Antibody Fv variants modelled against endoribonuclease YbeY

The target was the endoribonuclease YbeY from Eubacteriales, a member of a bacterial family involved in ribosomal RNA maturation.

Target sequence: MTLFIENELEEAVPEEVRAWMEASVQAVCDYVECPYDYEVGITVTDNAGIRELNLEHRGKDTPTDVLSFPMTAYPEPGDFALLEEDTEAFNPDTGELVLGDMVLSLEKAKEQAEDYGHSLEREVSFLVVHSMLHLFGYDHEEPRQEERMLQAQKEVLARMGVGR

Starting Fv: VH: EVQLVESGGGLVQPGRSLRLSCTTSGFTFGQSIMSWFRQAPGKGLEWVGFILLEVIGETAEYAAFVKGRFTISRDDSRSIAYLQMTSLKPEDTAVYYCSRQGYLDREKHYWGQGTLVTVSS VL: DILMTQTPLSLSVTPGQPASISCKSSQSRLKKNGYNKYYWYLQKPGQSPQLLIYENTNPASGVPERFSGSGSGTDFTLKIRRVEAEDVGVYYCMQHRGAVYTFGQGTKVEIK

Folding the sequences together gives this model.
Amino acid sequence: MTLFIENELEEAVPEEVRAWMEASVQAVCDYVECPYDYEVGITVTDNAGIRELNLEHRGKDTPTDVLSFPMTAYPEPGDFALLEEDTEAFNPDTGELVLGDMVLSLEKAKEQAEDYGHSLEREVSFLVVHSMLHLFGYDHEEPRQEERMLQAQKEVLARMGVGR
Amino acid sequence: EVQLVESGGGLVQPGRSLRLSCTTSGFTFGQSIMSWFRQAPGKGLEWVGFILLEVIGETAEYAAFVKGRFTISRDDSRSIAYLQMTSLKPEDTAVYYCSRQGYLDREKHYWGQGTLVTVSS
Amino acid sequence: DILMTQTPLSLSVTPGQPASISCKSSQSRLKKNGYNKYYWYLQKPGQSPQLLIYENTNPASGVPERFSGSGSGTDFTLKIRRVEAEDVGVYYCMQHRGAVYTFGQGTKVEIK
């Protein structure tokens, strides 16, 4: 597993936050039973930075908490069968499956943890798990897809032991 | 189509209990923050409390003037939120609304039509 | 406790003219990062409330572009660029910080 963390904040990303992100990435990959070594990027930014990206990519001039940019389209969530034939899905230098990238506003995560009275660990873990499931082809545009994604989020977070 | 339907309101004597239900459809209940608000006749809006998603910890929070008397709960399998009210007072007389906000789709707020609770001798 | 003061309490507007409603919080202190969040609701006659603006400036789903929210700190404003007949009702601002939710007293908007 190769996790790239790019920091756009003036302050360093705290080591505990880095650890929560890594644990969440690993937990989702274990849950979907990814058969490949993989790489994924996380850009840590603030509300202003993610607002700019949200406008550019979704046409919404609002801050958000996380944006997901999958590199691979899956026929079904977590279905790796066709990837054996898709050499462009893999990094030619490392052989790792390129999952894609996410952008997380640590500022928004802190706000939401305070608003709802739970730990920053829980909030960061939930957002990274949510985004990672998107990178593996989960979606919430239709009710069945939304329920499947909700169940996956619940199962991953339970396995991590990140409860109240 | 999105629906939130409050039920269980009515006339009740002071000191008694009443349970309100909010039956929902048309959105993913499990990704929803469920809230209760109230409006006394001819008065403004007041927040009563909310309950978080099960996946985030399912914590409930309450306005100070109802804390210890009201309890919010949820049944995700039936897509129902509840407001259990005890030790009711005349000043609890109001139309009670349930409301849904998505945890990740915050632009989507839905309100029910309300149910009247009258606390009177 | 936080007090939310709306001005004006009543507004009579000619159709097509702008309207502006101010909301001020008694809480003058902002914590790190300014996590106070403001909301605007409209309650049309005989209806339940509906959200117009969430988290300071963001329009709720389906809200017409003529509605906008602005402000910072303890002073927030809802603007209606061109008031229409369907915009009549009582407008409420609401602030929440953590689990504390406080509504203003309301502003009744009528067509003149």

The site was a mostly helical surface on which target Y116, H118, F126 and L150 lay among charged residues such as K108, E111, D115, E123, E146 and K154. Numbering is sequential along each chain, and binder residues are marked heavy-chain or light-chain. All structures and binding effects came from computation, not experiment. Each mutant was made from, and compared with, the best design so far, called the incumbent.

Mutant 1. Heavy-chain I56->L was combined with light-chain A99->T. The isoleucine, in CDR-H2, had rested against target H118 and F126, with a backbone hydrogen bond to R122. The alanine, in CDR-L3, had only grazed target D115. Predicted affinity was higher than that of the starting design, and both changes were carried forward. The leucine kept the earlier contacts and also lay against R122, while the threonine and light-chain H96 reached target Y116. A closer fit in either loop could explain the gain.

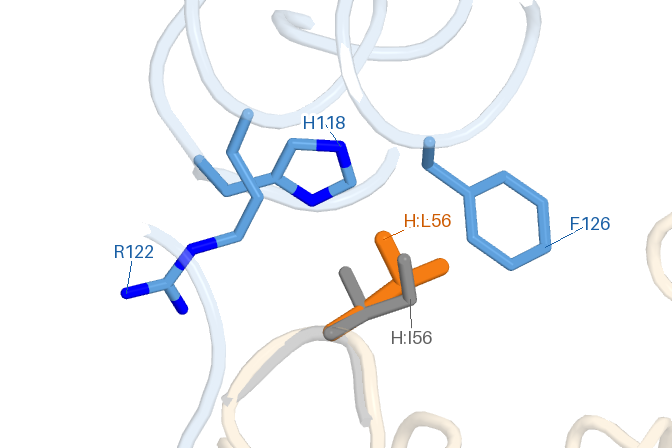
Heavy-chain I56->L beside target H118, R122 and F126, with the old side chain gray, the new one orange and target residues blue. Only one of the repeated predictions is pictured each time, with dashes for its possible hydrogen bonds; the discussion ignores those that don't recur across predictions.

Mutant 2. Heavy-chain L56->D and light-chain T99->E replaced the residues lying against target H118, R122 and F126, and against Y116, respectively. With these changes, predicted affinity fell sharply, and the incumbent stayed. The complex could not be modelled reliably, so new contacts were unknown. A carboxylate is costly to bury against aromatic rings, and the glutamate might also have been repelled by target D115, but neither change was tested alone.

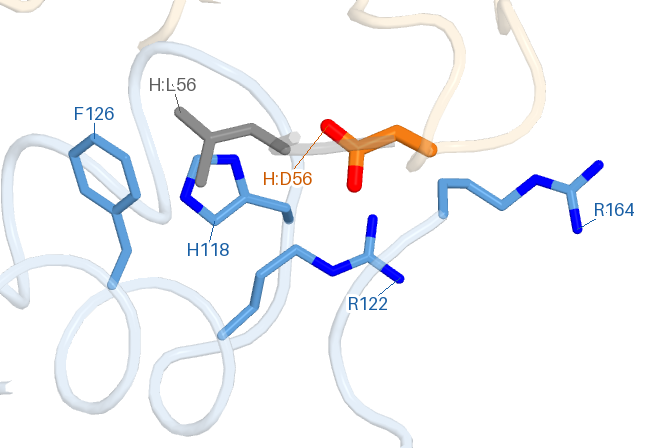
Heavy-chain L56->D, laid onto the incumbent's pose, with target H118, R122, F126 and R164.

Mutant 3. Heavy-chain Q31->N and I33->V shortened two CDR-H1 side chains that had touched target L150 and Y116, respectively. Under this pair, computed affinity moved upward, and the mutant became the incumbent. The asparagine gave up L150 for a hydrogen bond to target E146, and the valine still met Y116. Heavy-chain L52 gained contact with target H118, while light-chain H96 lost Y116. The new hydrogen bond or the smaller residue beside Y116 may have helped.

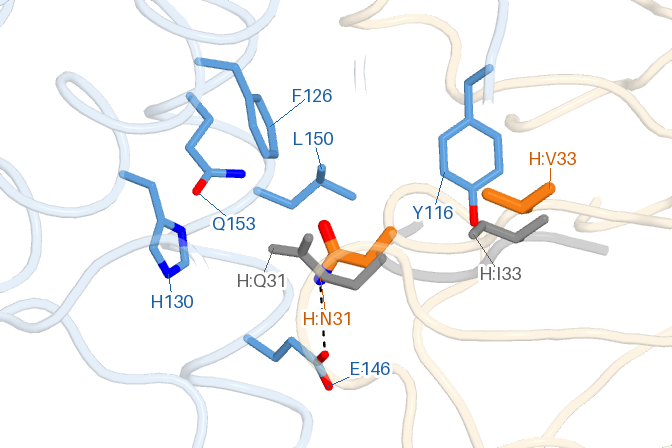
Heavy-chain Q31->N and I33->V with target Y116, F126, H130, E146, L150 and Q153.

Mutant 4. Heavy-chain G30->S and L53->P altered residues that had only brushed target L150 and F126, respectively. Predicted engagement of the target waned, and neither change was kept. The serine remained marginal, and the proline made no lasting contact. Heavy-chain V33 lost target Y116, L52 lost H118, and the backbone bond to R122 shifted from heavy-chain L56 to V55. New contacts with target L150 and K154 did not compensate. Removing glycine and adding proline both restrict a backbone, so the loops may have been displaced.

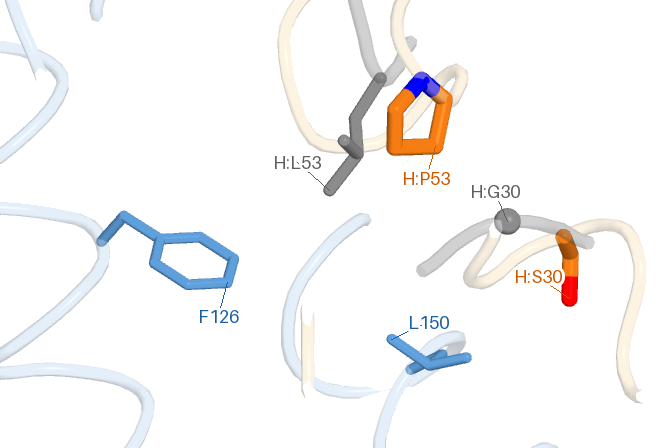
Heavy-chain G30->S and L53->P with target F126 and L150.

Mutant 5. Heavy-chain E54->D, V55->W and G57->H were made together in CDR-H2. The glutamate had formed a salt bridge with target K154, the valine had lain against F126 and K154, and the glycine had skimmed R122, G163 and R164. The combination was predicted to destabilize the complex greatly and was discarded. The tryptophan extended to target L157 and the histidine met R164, but the shorter aspartate lost the salt bridge. Heavy-chain F50, L52 and L56 also lost, in turn, Y116, H118 and the backbone bond to R122. Added bulk may have pushed the loop out of place, compounding the loss of the charge pair.

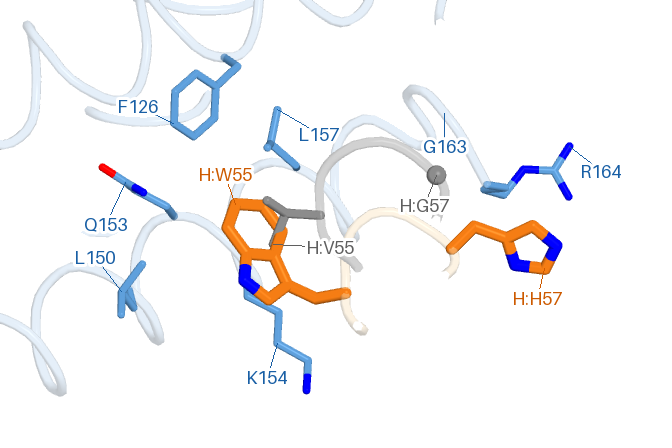
Heavy-chain V55->W and G57->H with target F126, L150, Q153, K154, L157, G163 and R164.

Mutant 6. Heavy-chain N31->R, V55->W and Y103->N were combined. The asparagine had hydrogen-bonded to target E146, and the valine had touched F126 and K154. The tyrosine, in CDR-H3, had nestled against target Y116, E123 and F126 and hydrogen-bonded to H118 and E123. Predicted affinity was far lower than that of the incumbent, which remained. No dependable binding geometry emerged. Asparagine has neither the ring nor the reach of tyrosine, making that change a plausible cause, although the tryptophan or arginine could also have contributed.

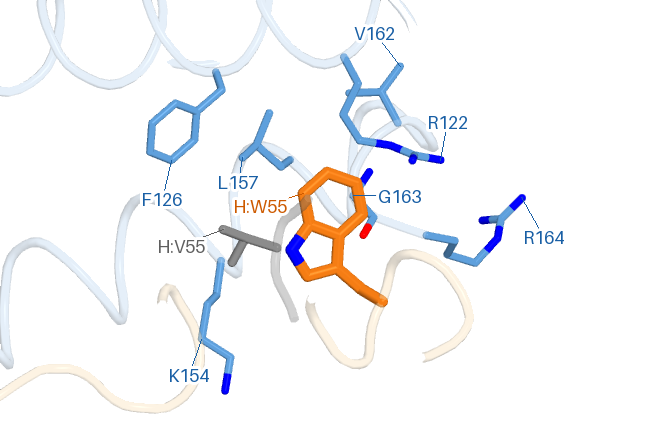
Heavy-chain V55->W, laid onto the incumbent's pose, with target R122, F126, K154, L157, V162, G163 and R164.

Mutant 7. Heavy-chain T28->V removed the hydroxyl from a CDR-H1 residue that had both touched and hydrogen-bonded to target E146. With this change, modelled affinity rose, and the valine was carried forward. It still lay against E146, without the hydrogen bond, while light-chain Y35 and T99 lost contact with target E114 and Y116, respectively. The contacts did not explain the gain.

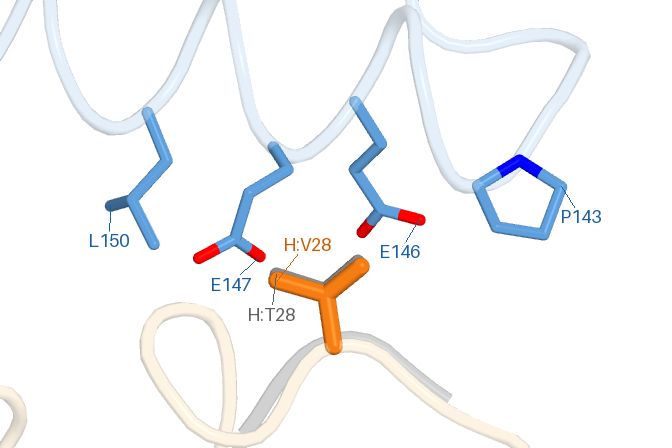
Heavy-chain T28->V with target P143, E146, E147 and L150.

Mutant 8. Heavy-chain L52->N and V55->I were joined by light-chain Y101->R. In the incumbent, the leucine had rested on target Y116 and H118, the valine had met F126, K154 and L157, and the tyrosine had scarcely reached D115. Under these changes, predicted affinity moved upward, and all three were retained. The asparagine hydrogen-bonded to target H118 and the Y116 backbone, and the isoleucine kept the valine's partners. The arginine hydrogen-bonded to the D115 backbone. Light-chain G98 also formed a backbone bond to D115, light-chain T99 regained Y116, and heavy-chain Y103 settled against H118, although heavy-chain L56 lost its bond to R122. The added hydrogen bonds probably helped, and a positive side chain may have suited this acidic stretch.

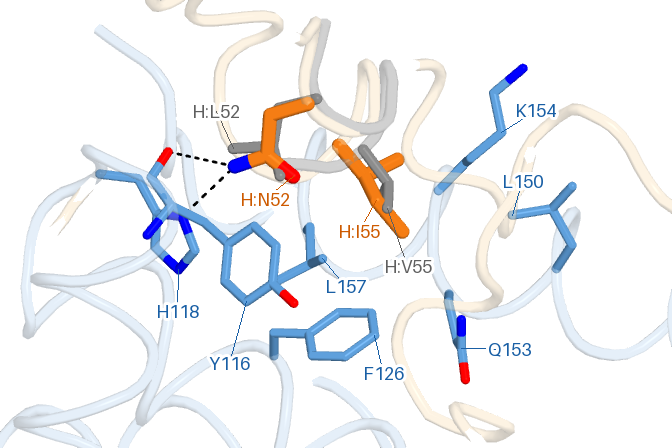
Heavy-chain V55->I and L52->N with target Y116, H118, F126, L150, Q153, K154 and L157.

Mutant 9. Light-chain Y35->I replaced a CDR-L1 residue that by then only grazed target E107 and E111. Predicted engagement persisted essentially unchanged, and the incumbent stayed. The isoleucine made no stable contact, while heavy-chain N31 picked up target L150. The tyrosine had apparently contributed little at this edge of the site.

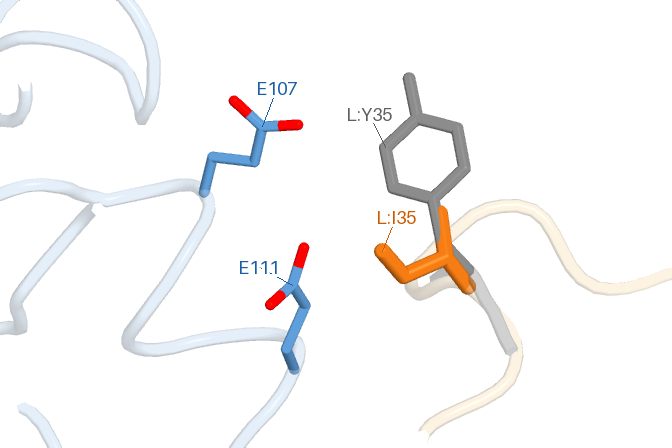
Light-chain Y35->I with target E107 and E111.

Mutant 10. Light-chain Y35->D altered the same peripheral tyrosine, and light-chain T99->N replaced the threonine lying against target Y116. The pair left the computed stability of the complex about the same and was not adopted. The aspartate stayed clear of the target, and the asparagine only brushed E114, D115 and G117. Light-chain K31 gained a salt bridge to D115 and, with K32, contacted E114, while light-chain G98 lost its bond to D115. These gains and losses may have cancelled.

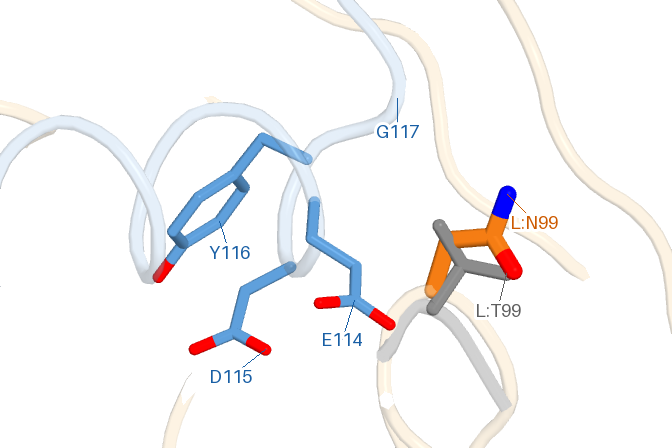
Light-chain T99->N with target E114, D115, Y116 and G117.

Mutant 11. Light-chain N33->R changed a CDR-L1 residue with no lasting target contact, and light-chain T99->Q again replaced the neighbor of target Y116. Predicted affinity was similar to that of the incumbent, which was kept. The arginine merely skimmed target E111, and the glutamine lay against Y116 and G117. Heavy-chain V28 and T59 gained contacts, but heavy-chain N52 lost its bond to the Y116 backbone. Light-chain position 99 thus appeared to accept several neutral polar residues.

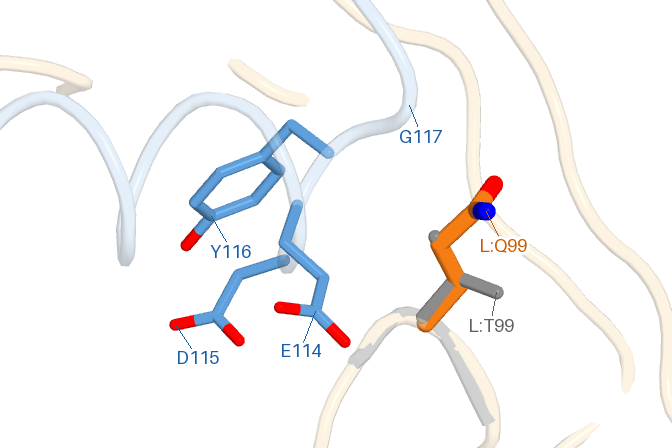
Light-chain T99->Q with target E114, D115, Y116 and G117.

Mutant 12. Heavy-chain N52->L removed the side chain hydrogen-bonded to target Y116 and H118, and heavy-chain I55->H replaced the one touching F126, K154 and L157. With these changes, predicted affinity stayed about where it was, and neither was kept. The leucine rested on Y116 and H118, and the histidine retained the isoleucine's partners. Heavy-chain L56 recovered its bond to target R122, while heavy-chain Y103 no longer lay against H118 and light-chain G98 lost its bond to D115. Nonpolar contact at heavy-chain position 52 could apparently stand in for hydrogen bonding.

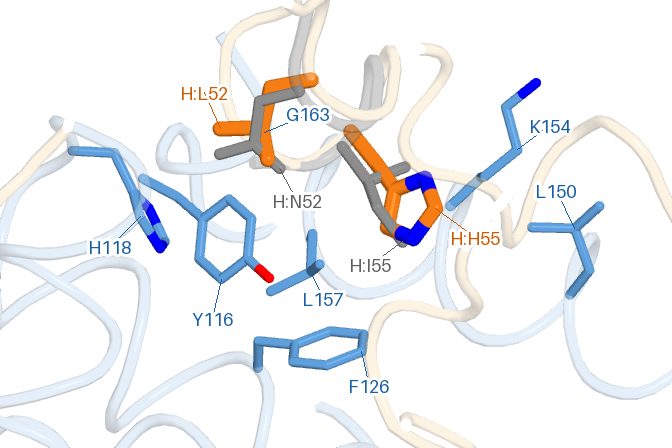
Heavy-chain I55->H and N52->L with target Y116, H118, F126, L150, K154, L157 and G163.

Mutant 13. Heavy-chain V28->T reverted the residue lying against target E146, and light-chain N33->D altered one with no regular partner. Under this pair, computed affinity did not move appreciably, and the incumbent remained. The threonine restored the hydrogen bond to E146, and the aspartate stayed out of contact. The advantage of valine in mutant 7 may therefore have depended on the surrounding sequence, or been masked here by the second change.

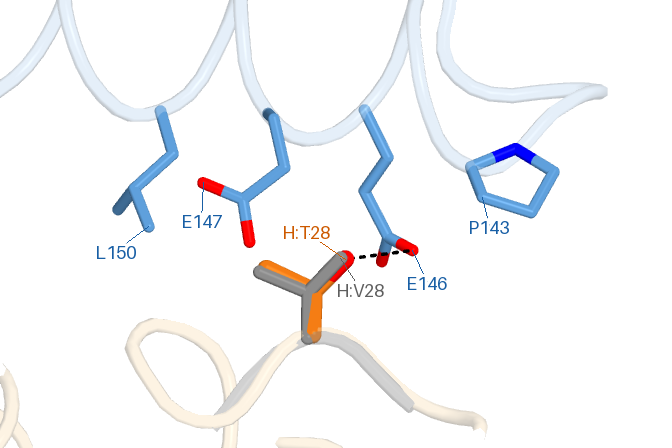
Heavy-chain V28->T with target P143, E146, E147 and L150.

Mutant 14. Heavy-chain I55->V shortened the side chain touching target F126, K154 and L157. Predicted engagement persisted at about the same level, and the isoleucine was retained. Valine reached the same partners. The gain in mutant 8 thus probably arose from its other changes. Because restoring heavy-chain L52 had also been tolerated, light-chain R101 was the likeliest source, although it was never tested alone.

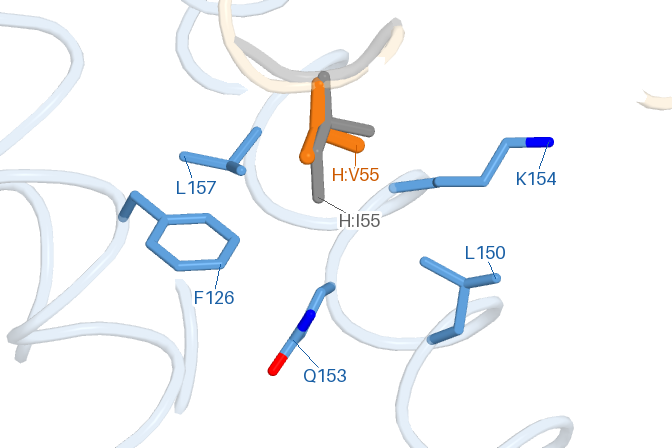
Heavy-chain I55->V with target F126, L150, Q153, K154 and L157.

The best design overall was mutant 8, carrying heavy-chain T28->V, Q31->N, I33->V, L52->N, V55->I and I56->L with light-chain A99->T and Y101->R. Its interface was modelled with confidence, and it was predicted to bind far better than the starting Fv.

Final Fv: VH: EVQLVESGGGLVQPGRSLRLSCTTSGFVFGNSVMSWFRQAPGKGLEWVGFINLEILGETAEYAAFVKGRFTISRDDSRSIAYLQMTSLKPEDTAVYYCSRQGYLDREKHYWGQGTLVTVSS VL: DILMTQTPLSLSVTPGQPASISCKSSQSRLKKNGYNKYYWYLQKPGQSPQLLIYENTNPASGVPERFSGSGSGTDFTLKIRRVEAEDVGVYYCMQHRGTVRTFGQGTKVEIK

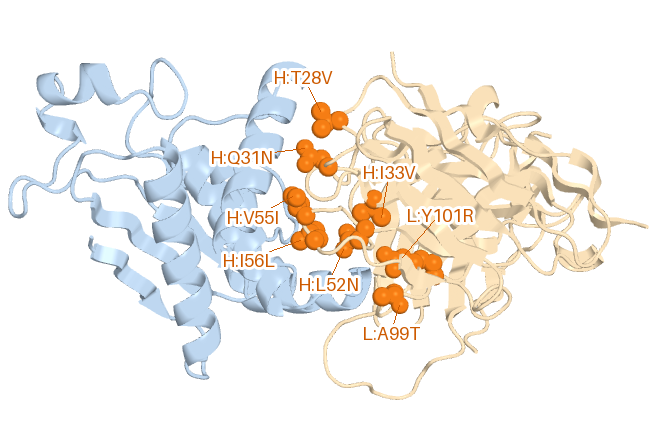
The final complex, with the target pale blue, the binder pale orange and side chains that differ from the start as orange spheres.

Overall, the predictions favored a binder that enclosed target Y116, H118 and F126. Heavy-chain Y103 supplied a ring and hydrogen bonds there, supported by nonpolar heavy-chain V33, F50, L56 and L104, although none of these was varied alone. Heavy-chain position 52 accepted asparagine or leucine, and position 55 accepted valine, isoleucine or histidine.

Around this core, the favored design paired heavy-chain E54 with target K154, light-chain K37 with E111 and D115, and light-chain E55 with K108. It offered hydrogen bonds from heavy-chain N31 to target E146, heavy-chain R106 to Q112, and light-chain R101 to the D115 backbone. Light-chain position 99 suited a neutral polar residue, while changes at light-chain 33 and 35 brought no predicted benefit.

The predictions disfavored combinations that placed acids at heavy-chain 56 and light-chain 99, introduced heavy-chain S30 with P53, shortened heavy-chain E54 while enlarging positions 55 and 57, or removed heavy-chain Y103 while enlarging positions 31 and 55. These are best avoided, although no single change within them was shown to be responsible.